# Designing a nanobody against an FHA domain-containing protein

The target is an FHA domain-containing protein from the Terrabacteria group.

Target sequence: MSSKFGTDPIPALPPTSDLNHLTSNNARLCIISGPQAGITFRLDQIRLVVGRNSPPAVQVDIDLTPCELSSPPMISRRHAELQWVEGELQITDLSSKNGTWVDGEQLTSPAPGLPSAPKVLTTNSKIKFANLETQVVVDGD

Starting nanobody, numbered sequentially: EVQLVESGGGLVQAGGSLRLSCVASGITSPLDDMAWYRQPPGNERDWVATILRRSRIYADSVKGRFTVSRDNAKNTLYLQMNSLEPEDTATYYCWDQDRKIWGQGTLVTVSS

Here is the predicted structure of the unmutated complex.
């Protein structure tokens, strides 16, 4: 909680907008396509690495290995990173081999081996990791 | 031990409706992220719907025809299926995403 809530003249508890705002307590990444459609991942850590587990060398927080649509796998071992920054969820492509898209726009790296600029995600943002379709959803009540 | 038990399946004519129930027993905390899946005869399981405490997400094949809901006081998940088609014939399963538990299934047969 920053000065954004405690010192602003705006009411601290608007009805439905607070319940529908993306927070680390209510956010999920929902798999929309492929063999694992319908599965959700909680987005409840400050930083979440998304990709394909390859232990012991590479361990990710959101393991999309079971979600691959075909062989050979198209999702990189360290594909993307989700991060909560001052209450906003942001995604960065970690120079993945086959790309990350947000609402149809590919995240671009300035040079090979560098991450993309972060992109802010909102409720219902659609994310493709390579060819895997996902969506950010809010568990609001 | 936690158990999920589906009921409400049966034989129905195309265009008809059914309401499935999934009752959870033996739980020590409320139901959270749940889902419905179905397995047509001779095929793999297909996703039907995912239900969070408030949000509902549907597979394209059932949008507008199926509605998922819950009654937390009864630890029960529901699937209302309208405008049923022969392609909806399947065994329907509920899934508890956090506990990783499948129910036993309830058979729905839609005749033409």
């Amino acid at each position: 909680m920053s000065s954004k809530f405690g010192t602003d003249p705006i009411p601290a508890l608007p009805p439905t907008s607070d319940l529908n705002h993306l927070t680390s307590n209510n956010a999920r990444l929902c798999i929309i396509s492929g063999p694992q459609a319908g599965i959700t991942f909680r987005l409840d850590q400050i930083r979440l690495v998304v990709g394909r587990n390859s232990p012991p060398a590479v361990q990710v927080d959101i393991d999309l290995t079971p979600c691959e649509l075909s062989s050979p796998p198209m999702i990189s071992r360290r594909h993307a990173e989700l991060q909560w920054v001052e209450g906003e969820l942001q995604i960065t492509d970690l120079s993945s081999k086959n790309g990350t898209w947000v609402d149809g726009e590919q995240l671009t790296s300035p040079a090979p081996g560098l991450p993309s600029a972060p992109k802010v995600l909102t409720t219902n943002s659609k994310i493709k990791f390579a060819n895997l379709e996902t969506q950010v959803v809010v568990d609001g009540d | 031990e936690v158990q999920l038990v589906e009921s409400g399946g049966g034989l129905v004519q195309a265009g008809g409706s059914l309401r499935l129930s999934c009752v959870a027993s033996g739980i020590t905390s409320p139901l959270d992220d749940m889902a419905w899946y179905r397995q047509p005869p001779g095929n793999e399981r297909d996703w039907v719907a995912t239900i969070l405490r408030r949000s509902r997400i549907y597979a394209d094949s059932v949008k507008g025809r199926f509605t998922v809901s819950r009654d937390n006081a009864k630890n029960t998940l529901y699937l209302q299926m309208n405008s049923l088609e022969p392609e909806d014939t399947a065994t329907y399963y509920c899934w508890d995403q956090d506990r990783k538990i499948w129910g036993q299934g309830t058979l729905v047969t839609v005749s033409s």

All structures and binding changes here are computed predictions, not measurements.

## Round 1

Q: What is the expected outcome of the binder replacements Gln97 to Lys and Asp98 to Lys, relative to the starting design, our first template?

A: Binding is likely to be greatly impaired. In the template's CDR3, Gln97 hydrogen-bonds to target Gly38 and Thr40, and Asp98 forms a salt bridge with target Arg42. The variant cannot be placed reliably, perhaps because that arginine repels the added positive charges.

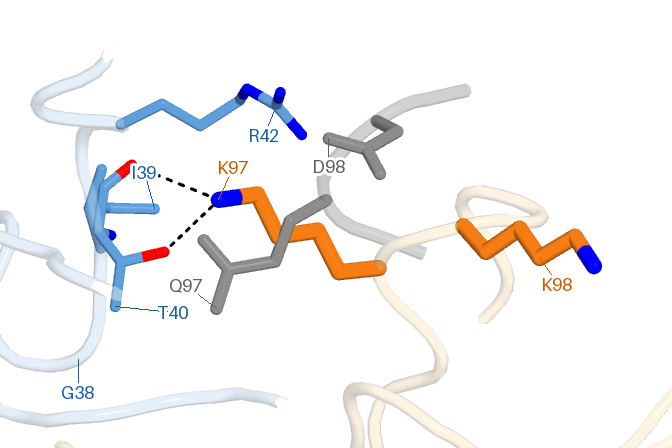
Gln97 to Lys and Asp98 to Lys, with old side chains gray, new ones orange, and target Gly38, Ile39, Thr40 and Arg42 blue. Only one of the repeated predictions is pictured each time, with dashes for its possible hydrogen bonds; only those that persist from model to model count as bonds in the text.

## Round 2

Q: With Leu52 to Tyr and Ile57 to Arg in CDR2, does predicted binding drop?

A: Yes, it drops steeply. Binder Leu52 rests against target Arg28 and Asp139, while binder Ile57 covers the target's hydrophobic Cys30 and Val137. The larger, more polar replacements may fit poorly, but no dependable pose emerges to show how.

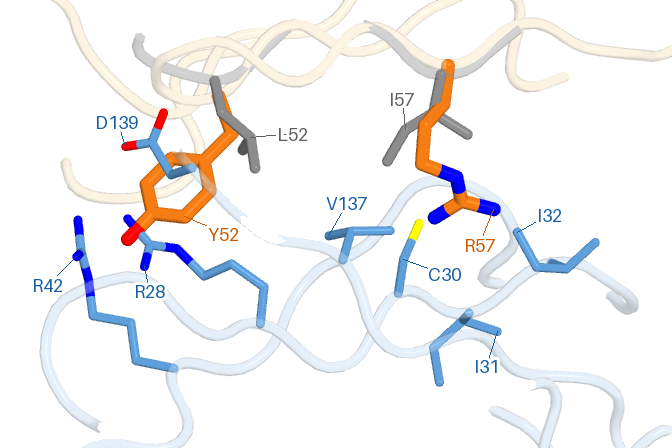
Leu52 to Tyr and Ile57 to Arg, overlaid on the template's pose near target Arg28, Cys30, Val137 and Asp139.

## Round 3

Q: What happens to affinity when Leu52 to Phe and Ser55 to Asp enter the binder?

A: Predicted affinity falls sharply, and the binding arrangement becomes uncertain. In the template, Ser55 hydrogen-bonds to the backbone of target Val138. Aspartate's side chain cannot donate such a bond and may be repelled by target Asp139, although the phenylalanine could equally be responsible.

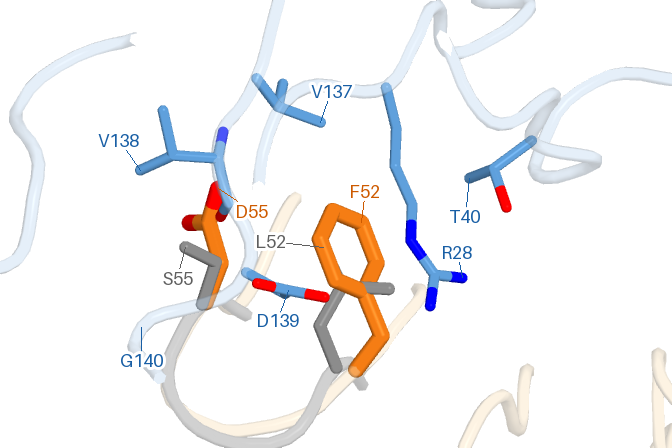
Leu52 to Phe and Ser55 to Asp near target Arg28, Val138 and Asp139.

## Round 4

Q: Does Leu52 to His, on its own, lose or gain affinity relative to the template?

A: It is predicted to lose a great deal, which shows that position 52 is sensitive by itself. No trustworthy pose is found. A flat, polar ring may be a poor substitute for leucine's branched hydrocarbon against target Arg28 and Asp139.

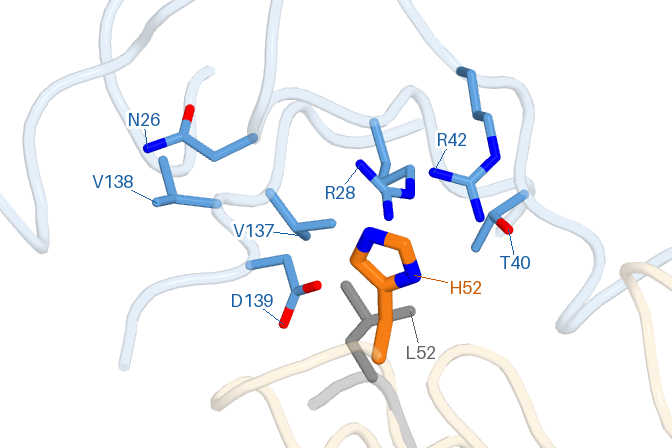
Leu52 to His, overlaid on the template's pose near target Arg28, Thr40 and Asp139.

## Round 5

Q: How is Ser55 to Asn expected to bind compared with the template?

A: Binding is likely improved, and this variant becomes the template. Like serine, asparagine hydrogen-bonds to the backbone of target Val138. Its longer amide may reach that backbone with better geometry, though the contacts alone do not explain the gain.

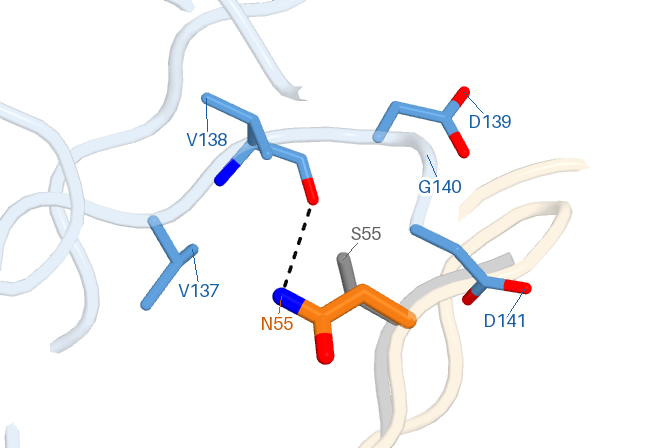
Ser55 to Asn beside target Val137 through Asp141.

## Round 6

Q: Consider Asp33 to Ala in CDR1 with Arg53 to His in CDR2: does binding drop?

A: Yes, predicted binding drops heavily. Binder Asp33 pairs with target Arg28 and hydrogen-bonds to target Thr40, whereas alanine only grazes that arginine. The pose shifts, and binder Asp32 loses its salt bridge to target Arg42. New links, including binder His53 to target Asp139 and binder Asp98 to target Arg28, apparently do not compensate.

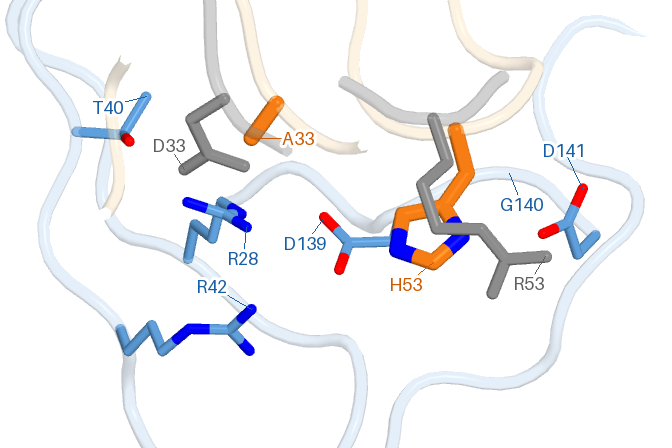
Asp33 to Ala and Arg53 to His near target Arg28, Thr40, Arg42 and Asp139.

## Round 7

Q: What do Arg54 to Thr and Asp98 to Trp do to affinity?

A: Modelled affinity holds about steady, and the template stays. Binder Thr54 keeps contact with target Gly140 and hydrogen-bonds to its backbone, in place of a bond to target Asp139. Binder Trp98 lies against target Arg42, suggesting that the former salt bridge there is replaceable.

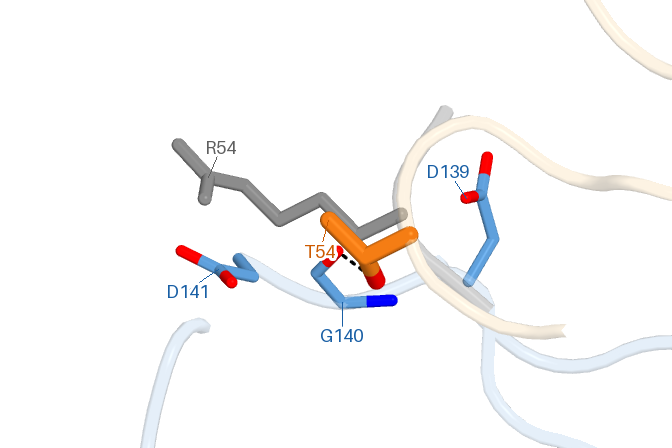
Arg54 to Thr beside target Asp139, Gly140 and Asp141.

## Round 8

Q: Is affinity lost or gained with Leu52 to Arg and Arg53 to Pro?

A: Much is lost in the prediction, and no convincing pose remains. Both template residues touch target Asp139, with Arg53 bonding through its backbone. Proline lacks the backbone hydrogen such a bond may need, and arginine at 52 could repel target Arg28.

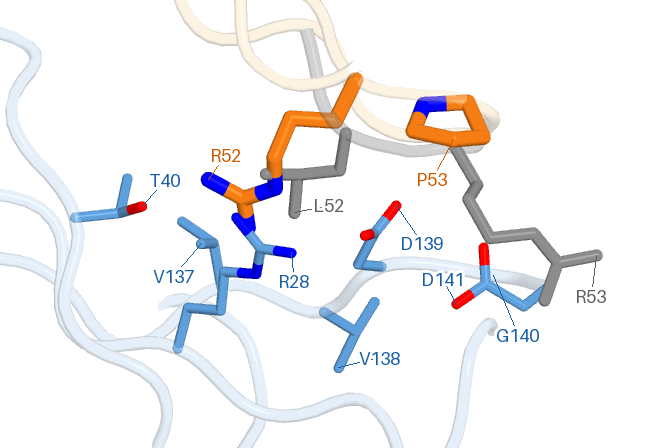
Leu52 to Arg and Arg53 to Pro near target Arg28, Asp139 and Gly140.

## Round 9

Q: What outcome should we expect from Arg53 to His with Arg54 to Ser?

A: Binding is likely impaired relative to the template. Binder His53 loses the backbone hydrogen bond to target Asp139 and hardly reaches it. Binder Ser54 keeps its own bond to that aspartate but no longer touches target Gly140. A looser CDR2 fit plausibly explains the decline.

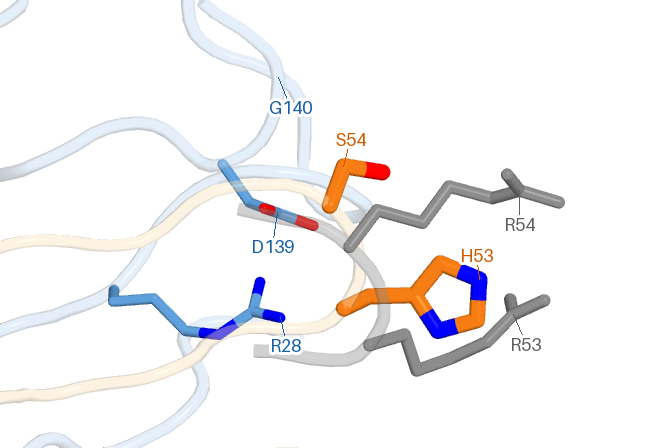
Arg53 to His and Arg54 to Ser near target Arg28, Asp139 and Gly140, with the template overlaid on the new pose.

## Round 10

Q: Does binding drop with Asp33 to Asn and Gln97 to Lys?

A: Yes, computed binding drops markedly, with no reliable pose. Asparagine removes the charge that pairs with target Arg28, while lysine adds a positive charge where glutamine meets target Ile39 and Thr40. Either could be unfavorable near the target's arginines.

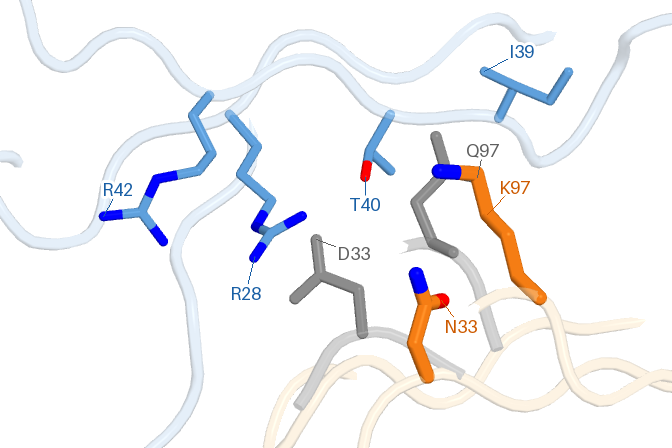
Asp33 to Asn and Gln97 to Lys near target Arg28, Ile39, Thr40 and Arg42.

## Round 11

Q: How does affinity respond to Arg54 to Lys and Ile57 to Thr?

A: Predicted affinity stays roughly level, so the template is kept. Lysine preserves the backbone bond to target Asp139, while threonine gives up isoleucine's contacts with target Cys30 and Val137. Gains elsewhere, including a hydrogen bond from binder Tyr37 to the backbone of target Ile39, may offset that loss.

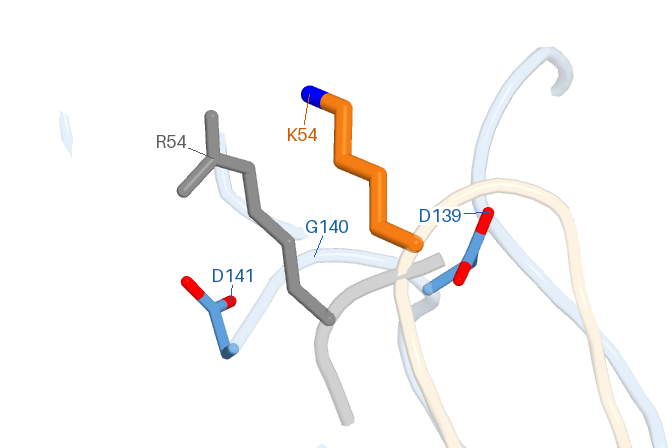
Arg54 to Lys beside target Asp139, Gly140 and Asp141.

## Round 12

Q: Would you say Asp33 to Ile with Leu52 to Ala loses or gains affinity?

A: It loses predicted affinity by a wide margin, and its placement is unresolved. Isoleucine cannot form the salt bridge with target Arg28, and alanine may be too short to reach target Asp139. Their effects cannot be separated here.

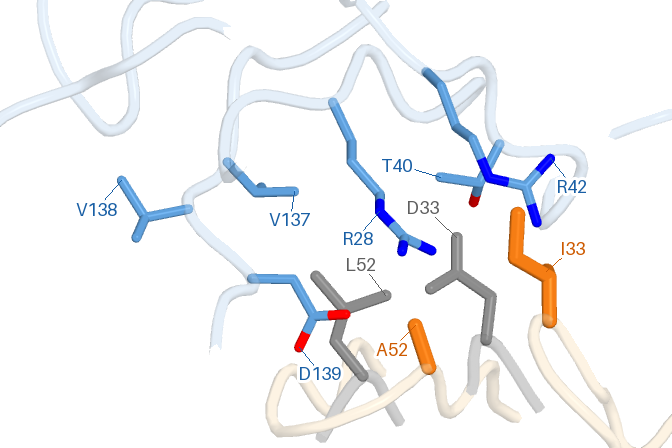
Asp33 to Ile and Leu52 to Ala near target Arg28, Thr40 and Asp139.

## Round 13

Q: What is the expected result of pairing Leu52 to Phe with Arg54 to Ser?

A: Binding is likely to be severely impaired. Phenylalanine touches target Arg28, Thr40 and Val137 through Asp139, and serine bonds to the backbone of target Gly140 and Asp141. However, hydrogen bonds from binder Asp33 to target Thr40 and from the backbone of binder Arg53 to target Asp139 disappear. The ring may gain its contacts by displacing its neighbors.

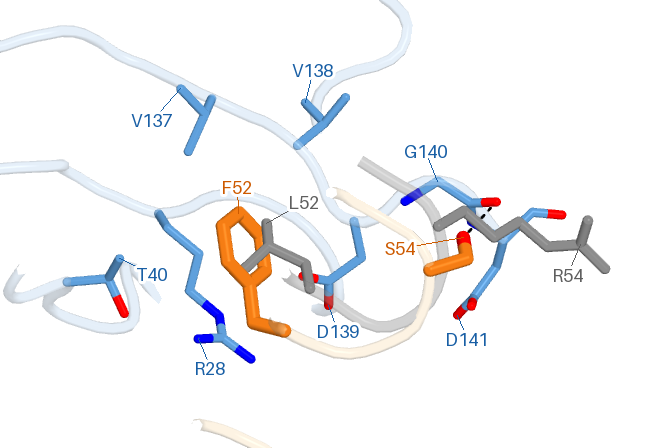
Leu52 to Phe and Arg54 to Ser near target Arg28, Thr40 and Val137 through Asp141.

## Round 14

Q: Take Arg56 to Thr with Asp98 to Ala: does binding drop?

A: No, predicted binding climbs, and both replacements join the template. Neither new residue touches the target consistently, nor does the old Arg56. The salt bridges from binder positions 32 and 98 to target Arg42 vanish, while binder Trp47 gains contact with target Cys30. These changes do not clearly explain the improvement or which replacement brings it.

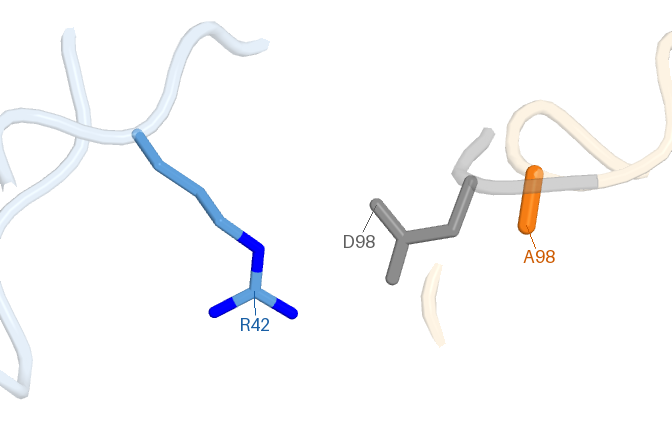
Asp98 to Ala beside target Arg42.

## Round 15

Q: What happens to affinity when Arg54 to Lys is introduced alone?

A: Computed affinity is about the same, and the template keeps arginine. Both residues touch target Gly140 and bond to target Asp139 through their backbone, which probably makes these long, positive side chains interchangeable.

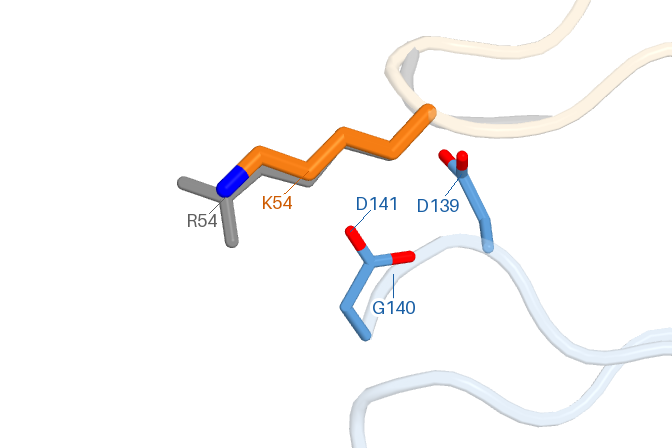
Arg54 to Lys near target Asp139, Gly140 and Asp141.

## Round 16

Q: Does the binder lose or gain affinity with Asp33 to Glu and Arg53 to Gln?

A: It gains predicted affinity and becomes the template. Glu33 retains the template's salt bridges with target Arg28 and Arg42, and binder Asp32 now pairs with both too. Gln53 keeps the backbone bond to target Asp139. Glutamate's reach, the removal of a positive charge, or both may help CDR1 engage the arginines.

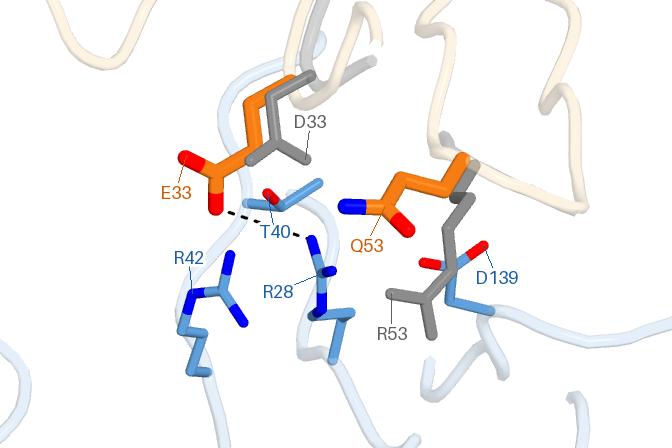
Asp33 to Glu and Arg53 to Gln near target Arg28, Thr40, Arg42 and Asp139.

## Round 17

Q: How is Asn55 to Leu expected to compare with the template?

A: Binding is likely impaired. Leucine leans on target Val137 and makes a backbone bond to target Asp139, but the hydrogen bond to target Val138 is gone. Binder Asp32 also loses its salt bridges. Position 55 seems to prefer a side chain that can donate a hydrogen bond.

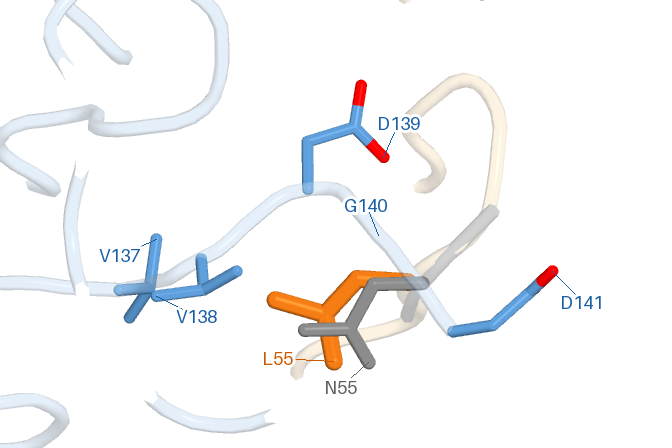
Asn55 to Leu beside target Val137 through Asp141.

## What this target wants

The best design carries Asp33 to Glu, Arg53 to Gln, Ser55 to Asn, Arg56 to Thr and Asp98 to Ala. It is predicted to bind far better than the start, with a confidently modelled interface.

Final sequence: EVQLVESGGGLVQAGGSLRLSCVASGITSPLDEMAWYRQPPGNERDWVATILQRNTIYADSVKGRFTVSRDNAKNTLYLQMNSLEPEDTATYYCWDQARKIWGQGTLVTVSS

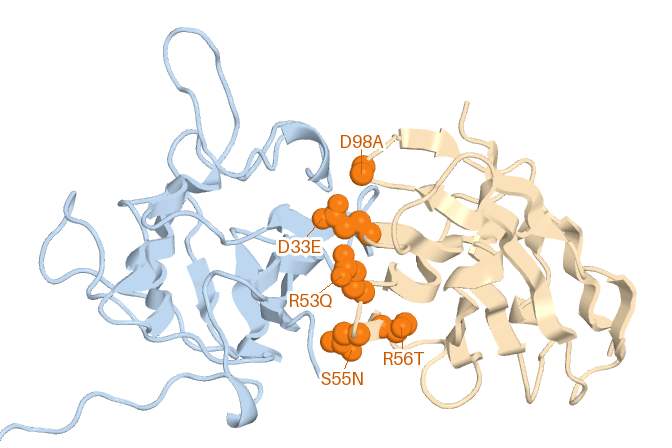
The final complex, with the target pale blue, the binder pale orange and side chains that differ from the start as orange spheres.

The predictions favor acidic residues at binder positions 32 and 33, facing target Arg28 and Arg42. In CDR2 they favor leucine at 52, backbone hydrogen bonds from 53 and 54 to target Asp139, and asparagine at 55 for the backbone of target Val138. Position 54 accepts arginine or lysine, and 98 needs no acid.

Binder Gln97 meets target Ile39 and Thr40. Binder Tyr37, Trp47 and Thr50, never varied, contact the patch around target Ala37 and Gly38.

The predictions argue against replacing Leu52 or putting leucine at 55. Removing the acid at 33 and placing lysine at 97 also look unfavorable, although both are only tried alongside other replacements.